Scientist: The target is an archaeal HEPN domain-containing protein: MREEAEKWLRQALEDLATAKDTITTGHYYASAFWAEQAAEKALKALLIAGGKIERTHDLNELLEIIKEEIGLSVEEIRSEVIKLTLHYTISRYPDAANTIPYSLYSKEDAEELVKKAEKVIEWVKRNLH

The starting binder is a nanobody: QVQLQESGGGLVQAGGSLRLSCAASGSISSIIYTGWYRQAPGKQRELLASIVLGGGTGYADSVKDRFTISRDNAKNTVYLQINSLKPEDTAVYYCNSAIYTSSYDYFRYWGQGTQVTVSS

The predicted pose of the binder on its target:
């Protein structure tokens, strides 16, 4: 596994840990933000290991590039990616929280997104060879 | 190169207050998240409070009526006001921040911690 890809995967795991921590403090929209970021970084780590650098924040785009450029079957995680990518706007626009009411995210929403991010990260780990 | 520096800890009597500071220095574009954690000897590190750039906050139930997180963007500093302190609050307090140093990448940073000791 390339050293750079490993660094990105570690950052993904840090983001996942923060997503879990912020559930314990009722900061559910922040948890959703970190869950999306965790999955994004994990998918980018896979691309970096395959010699690709992508700057998109759209997880659907990342998944298609992985399928086309790396040649992996991505269907195992497609439904998770579809749900997660809806939250990337918060991660790229630091003041976007003023446009999304904090109360729209429930604890259940955050927990589901964390589980989806975990599945994406586990899938990436299996394919980082 | 970014560094986080906690300060404001010390020895305080039960019922007292402290204001902890987490100051970021170096090449900083923005601080998008800061969490205040604590760890007492023999215990797991726990998240107490967090704040994001838009001002949203969250608190652990154990501290939500006594602790307040805030920030000063001009100083790149996040504060934790800790009131009505109890001996059980004795711990090392750490900050963790996600900081953009460019428009495309952020990194996570931990401070070295500041000791809070609450005497009965």
């Amino acid at each position: 596994m390339r050293e750079e890809a490993e660094k990105w995967l570690r950052q993904a795991l840090e983001d996942l840990a923060t997503a879990k921590d912020t559930i314990t403090t009722g900061h559910y929209y922040a948890s959703a933000f970190w869950a999306e970021q965790a999955a994004e970084k994990a998918l980018k780590a896979l691309l970096i290991a395959g010699g690709k650098i992508e700057r998109t924040h759209d997880l659907n785009e990342l998944l298609e590039i992985i399928k086309e450029e790396i040649g992996l079957s991505v269907e195992e995680i497609r439904s998770e990616v579809i749900k997660l990518t809806l939250h990337y706007t918060i991660s790229r626009y630091p003041d976007a929280a003023n446009t999304i009411p904090y109360s729209l995210y429930s604890k259940e929403d955050a927990e589901e997104l964390v589980k989806k991010a975990e599945k994406v990260i586990e899938w990436v780990k299996r394919n980082l060879h | 190169q970014v560094q986080l520096q906690e300060s404001g800890g010390g020895l305080v009597q039960a019922g007292g207050s402290l204001r902890l500071s987490c100051a970021a220095s170096g090449s900083i574009s923005s601080i998008i998240y800061t969490g205040w954690y604590r760890q007492a000897p023999g215990k797991q590190r726990e998240l107490l409070a967090s704040i994001v750039l838009g001002g949203g906050t969250g608190y652990a139930d154990s501290v939500k009526d006594r602790f307040t997180i805030s920030r000063d963007n001009a100083k790149n500093t996040v504060y934790l006001q800790i009131n009505s302190l109890k001996p059980e609050d004795t711990a090392v307090y750490y900050c963790n921040s996600a900081i953009y140093t460019s428009s495309y990448d952020y990194f996570r940073y931990w401070g070295q911690g500041t000791q809070v000791t609450v005497s009965s």

Numbering each chain sequentially, how does the nanobody sit?

Colleague: It lies against a largely helical surface. Binder Ile32, Tyr33, Ala98, Tyr106 and Arg108 gather around the target's Trp34. CDR2 meets target His27, Tyr29 and Pro94, framework Leu47 rests on target Asp21, Thr22 and Thr25, and CDR3 reaches the charged target residues Glu14, Asp15 and Lys41. All structures and outcomes here come from computation, not measurement.

Scientist: In the opening round, is Ser50Val predicted to bind less well than the starting design?

Colleague: Yes, far less well. Ser50, in CDR2, hydrogen-bonds to the target's His27, and the variant has no reliable placement. Valine lacks the hydroxyl and adds a branch, so lost bonding or crowding could be responsible.

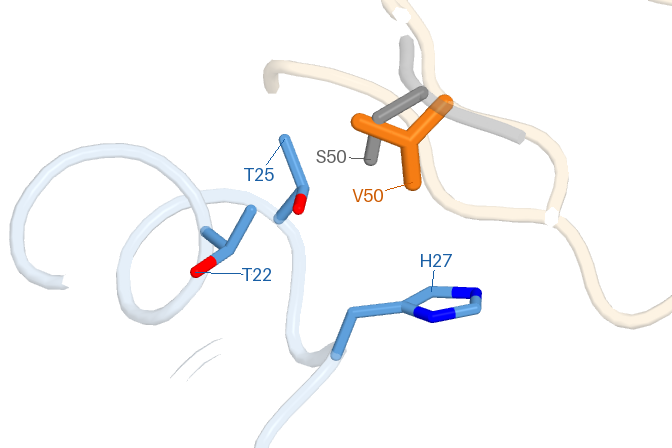
Ser50Val beside target Thr22, Thr25 and His27, with the old side chain gray, the new one orange and target residues blue. These views use one predicted model apiece and draw its polar contacts as dashes; the discussion ignores those that don't recur across predictions.

Scientist: Would Arg108Ile be a step backward?

Colleague: Yes, predicted binding worsens greatly. This CDR3 arginine lies against target Glu14, Thr18 and Trp34, forming a salt bridge with Asp15 and a hydrogen bond to Thr18. Isoleucine gives no trustworthy pose. Its rigid branching near the backbone may fit poorly, though the cause is unresolved.

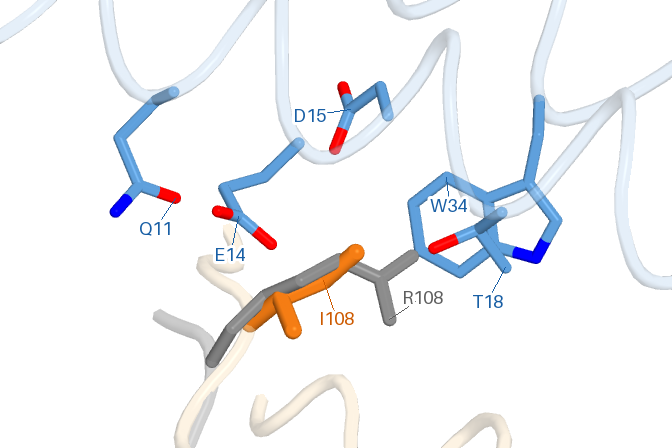
Arg108Ile with target Glu14, Asp15, Thr18 and Trp34.

Scientist: Is Leu53Ser predicted to improve on the running best?

Colleague: Yes, an improvement, and it carries forward. In CDR2, leucine packs against the target's Pro94, while serine only grazes Pro94 and Asp95. Binder Val52 also loses its packing on target His27. A small polar residue may sit comfortably by this loop, but the contacts don't explain the gain.

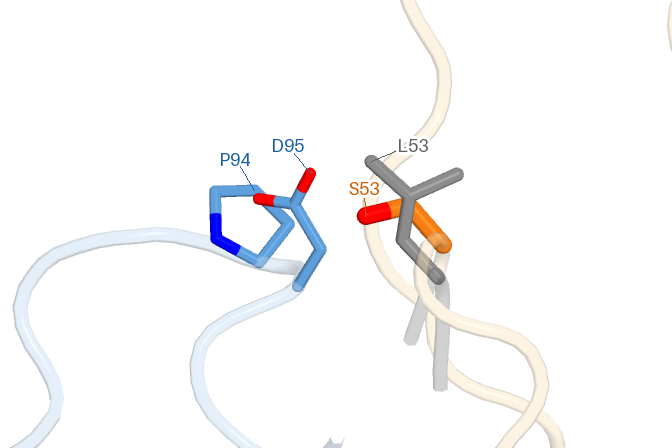
Leu53Ser near target Pro94 and Asp95.

Scientist: Is modelled binding lower or higher after Ser53Trp/Tyr59Gln?

Colleague: Essentially the same, so neither swap stays. Tryptophan reaches much further than serine, covering target Tyr29, Ala30, Phe33, Trp34, Pro94 and Ala97. Glutamine, like the CDR2 tyrosine it replaces, only skims target Thr25. Binder Asp105 and Phe107 lose their packing on target Trp8, so gains and losses may cancel.

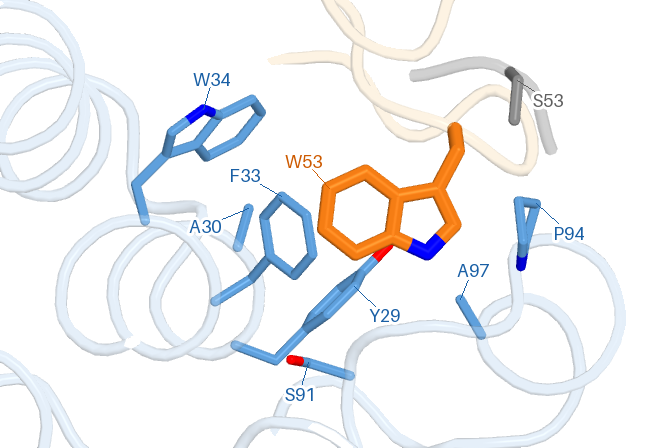
Ser53Trp among target Tyr29, Phe33, Trp34 and Pro94.

Scientist: Does Tyr104Gly/Arg108Ala outperform the running best?

Colleague: No, it is predicted to underperform badly, with no dependable pose. Tyr104 in CDR3 packs against the target's Arg55 and His57, and Arg108 spans target Gln11 to Thr18. Both replacements strip away most of a large side chain, but their effects can't be separated.

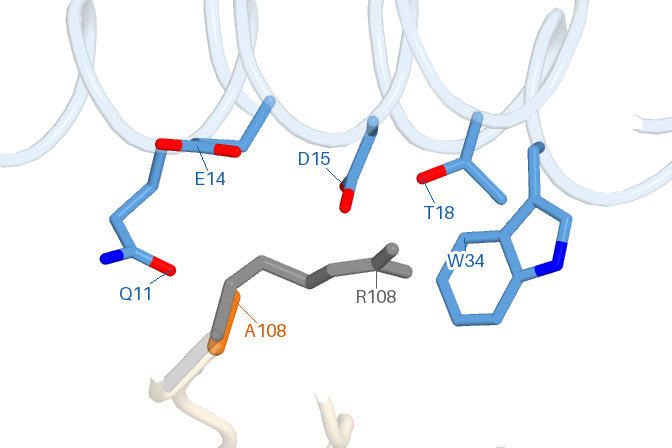
Arg108Ala, laid onto the earlier design's pose, with target Gln11, Asp15 and Thr18.

Scientist: If we introduced Arg108Asp, should we expect improvement?

Colleague: No, expect a steep decline. The variant finds no convincing placement. Where arginine pairs with the target's Asp15, aspartate would bring a negative charge toward both Asp15 and Glu14, making repulsion a plausible cause.

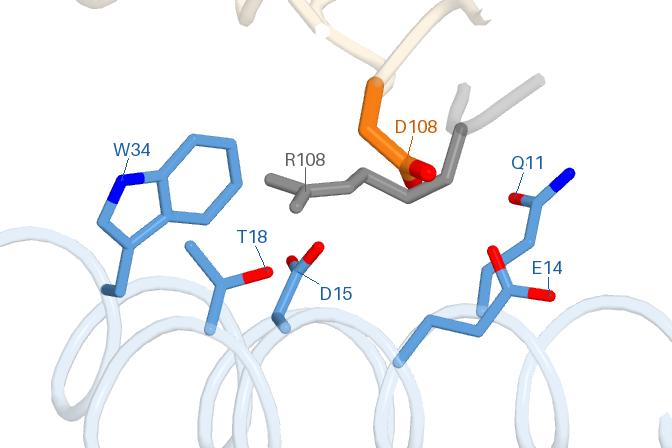
Arg108Asp near target Glu14, Asp15 and Thr18.

Scientist: Does Ser53Arg/Ala98Ser bind less well than the running best?

Colleague: Yes, less well in the prediction. Arginine turns serine's faint touch on target Asp95 into a salt bridge, and CDR3 position 98 packs on target Trp34 as either alanine or serine. However, binder Tyr106 loses its hydrogen bond to target Gln37. Either swap could be responsible, and a new salt bridge evidently guarantees nothing.

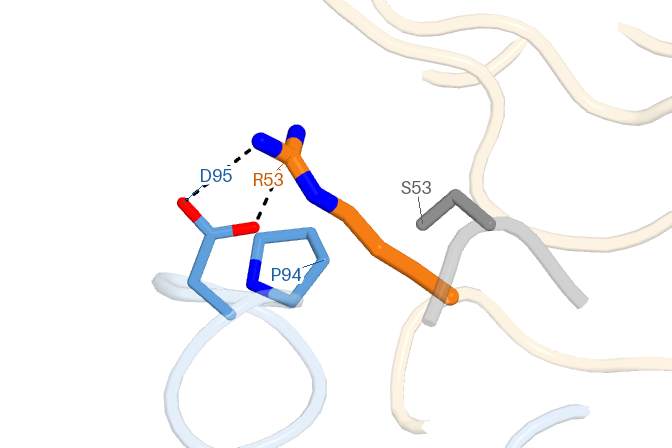
Ser53Arg beside target Pro94 and Asp95.

Scientist: Would Gly54Ala/Gly58Asp set the binder back?

Colleague: Yes, predicted binding falls sharply, leaving the pose uncertain. These CDR2 glycines make only light contact, Gly54 with target Pro94, Asp95 and Asn98, and Gly58 with target Thr25 and His27. Glycine permits tight approaches and unusual backbone angles, which either position might need.

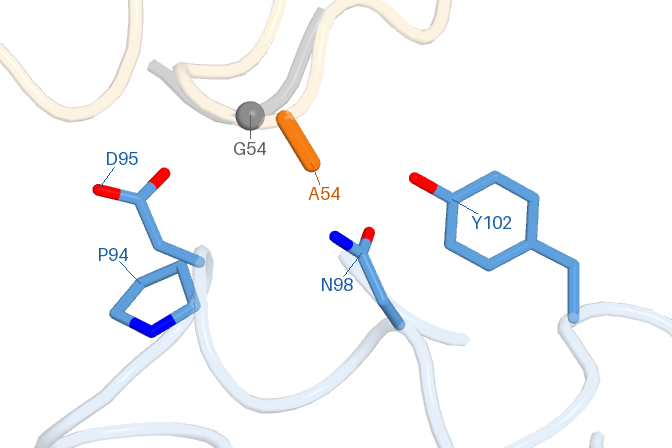
Gly54Ala near target Pro94, Asp95, Asn98 and Tyr102.

Scientist: Is Gly56Glu/Tyr106Thr predicted to be an improvement?

Colleague: Yes, and the pair joins the running best. In CDR2, Gly56 merely brushes the target's His27, whereas glutamate hydrogen-bonds to it and packs against His27, Tyr29 and Tyr102. In CDR3, Tyr106 lies on target Phe33, Trp34 and Gln37, hydrogen-bonding to Gln37. Threonine trades those contacts for hydrogen bonds to target Lys41, including through the backbone. Both make sensible polar pairings, but neither can take sole credit.

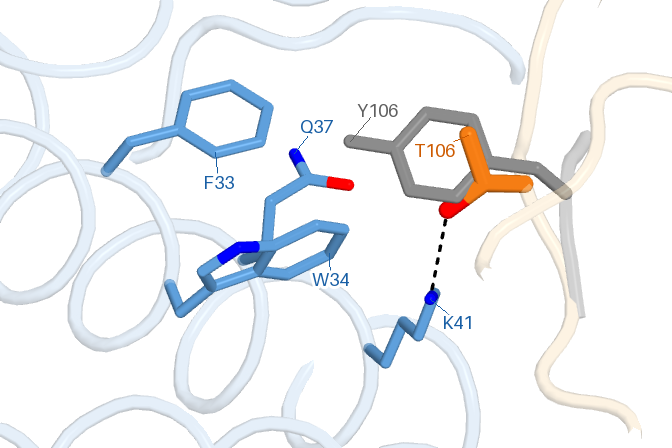
Tyr106Thr with target Phe33, Trp34, Gln37 and Lys41.

Scientist: Is computed binding lower or higher after Arg108Leu?

Colleague: Neither, it is about level, and arginine stays. Leucine keeps the packing on target Glu14 and Trp34 but gives up the bonds to Gln11, Asp15 and Thr18. Binder Tyr33 gains packing on target Thr22 and Ala30, perhaps compensating. The salt bridge thus appears dispensable here. Leucine may mimic arginine's hydrocarbon stem better than isoleucine does, although those swaps are made in different backgrounds.

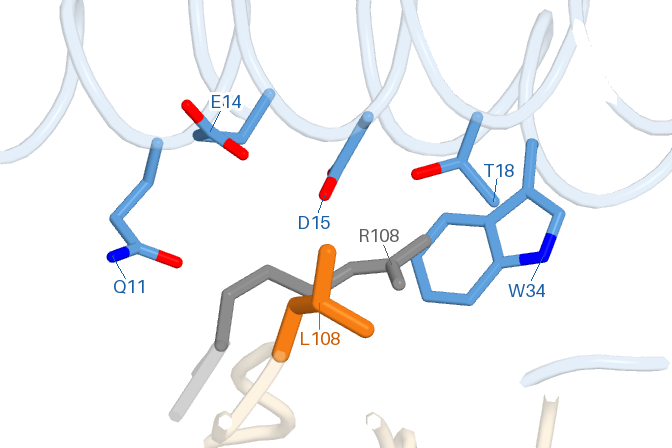
Arg108Leu with target Glu14, Asp15, Thr18 and Trp34.

Scientist: Does Ser30Gly/Tyr59Leu outperform the running best?

Colleague: No, they are predicted to perform alike, so the pair is dropped. Ser30 in CDR1 just grazes target Pro94, and glycine makes no lasting contact. Position 59 skims target Thr25 before and after. Both side chains seem peripheral.

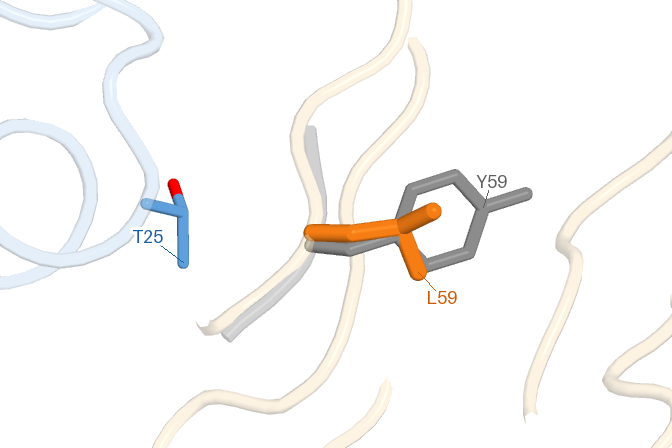
Tyr59Leu beside target Thr25.

Scientist: Should we expect improvement from Tyr33Arg/Tyr100Phe?

Colleague: No, expect a large decline, with no credible pose. Tyr33 in CDR1 packs on the target's Thr18 and Trp34, while Tyr100 in CDR3 lightly touches target Tyr88, Ser91 and Arg92. Putting a charge in place of a packed ring seems the likelier cause, but the lost Tyr100 hydroxyl could also matter.

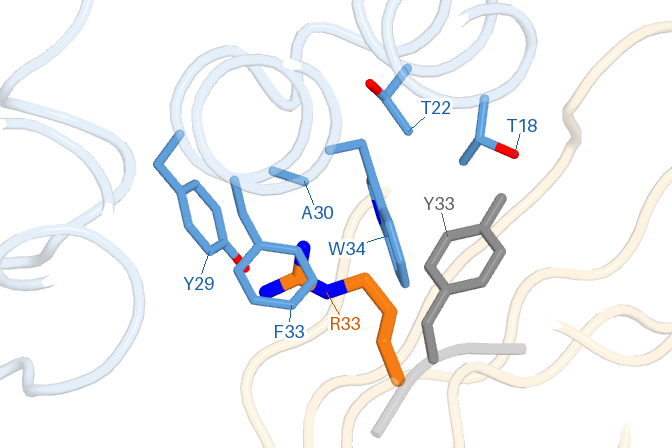
Tyr33Arg among target Thr18, Thr22, Phe33 and Trp34.

Scientist: Does Val52Trp bind less well than the running best?

Colleague: No, about as well in the model, and it isn't kept. Valine in CDR2 hardly reaches target His27, Tyr29 and Ala30. Tryptophan packs on these and on Phe33, Trp34 and Ala97, and hydrogen-bonds to His27. Yet binder Tyr104 loses packing on target Arg55, as does binder Arg108 on target Gln11, so the bulk may shift contacts without strengthening the whole.

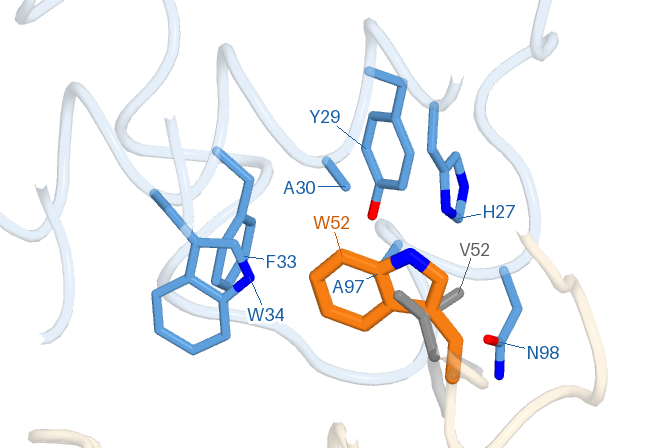
Val52Trp among target His27, Tyr29, Phe33 and Trp34.

Scientist: Would Tyr59Asp/Arg108Phe be a step backward?

Colleague: Yes, a large one in the prediction, and the placement becomes unreliable. Tyr59 only skims target Thr25, whereas Arg108 is closely engaged with target Gln11, Glu14, Asp15, Thr18 and Trp34. A rigid ring may fit that space poorly, but the added negative charge at 59 can't be excluded.

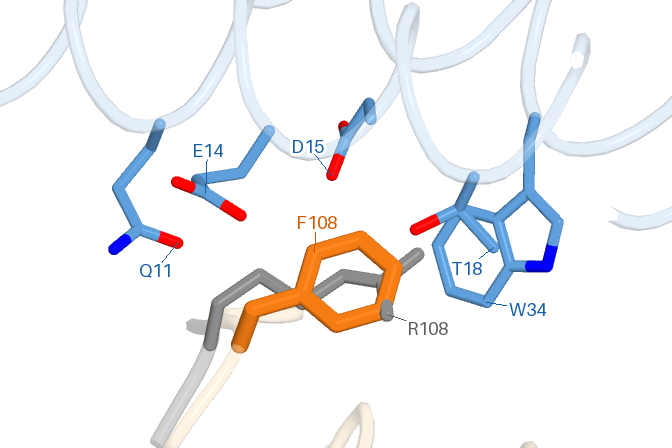
Arg108Phe with target Gln11, Glu14, Asp15, Thr18 and Trp34.

Scientist: Is Val52Gln predicted to improve on the running best?

Colleague: Yes, an improvement, and it is kept. Glutamine turns valine's light touches into packing on target Tyr29 and Ala30 and adds a hydrogen bond to Trp34. Binder Glu56 now bonds to target His27 through the backbone instead. Since tryptophan brings no gain here, a slender side chain with a well-placed polar tip may matter more than bulk.

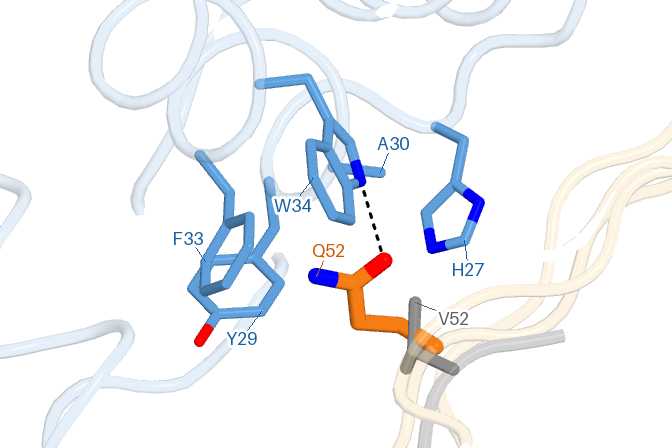
Val52Gln with target His27, Tyr29, Ala30 and Trp34.

Scientist: Which design comes out best overall?

Colleague: The one carrying Val52Gln/Leu53Ser/Gly56Glu/Tyr106Thr, which has a confidently modelled interface and is predicted to bind far better than the start: QVQLQESGGGLVQAGGSLRLSCAASGSISSIIYTGWYRQAPGKQRELLASIQSGGETGYADSVKDRFTISRDNAKNTVYLQINSLKPEDTAVYYCNSAIYTSSYDTFRYWGQGTQVTVSS

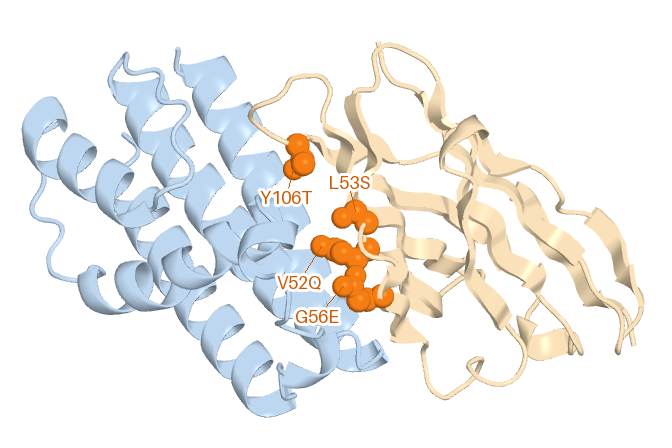
The whole final complex, with the target pale blue, the binder pale orange and side chains that differ from the start as orange spheres.

Scientist: So what does this target want from a binder?

Colleague: The predictions favor nonpolar packing around its Trp34, supplied by binder Ile32, Tyr33 and Ala98, with polar partners nearby. In CDR2, that means Ser50 at target His27, Gln52 reaching target Trp34, and a small serine at 53. Glu56 by target His27 and Thr106 at target Lys41 are favored as a pair.

Binder position 108 suits arginine, lying along the target's Gln11 to Thr18 stretch, though leucine does about as well. The rest of CDR3 extends the interface, with Tyr104 on target Arg55, Asp105 paired with target Lys44, and Phe107 on target Trp8 and Gln11.

The predictions argue against valine at binder position 50 and isoleucine or aspartate at 108. Paired swaps also suggest caution about replacing Tyr33, Tyr104 or the glycines at 54 and 58. Extra bulk at 52 or 53 adds contacts without an evident gain in predicted binding.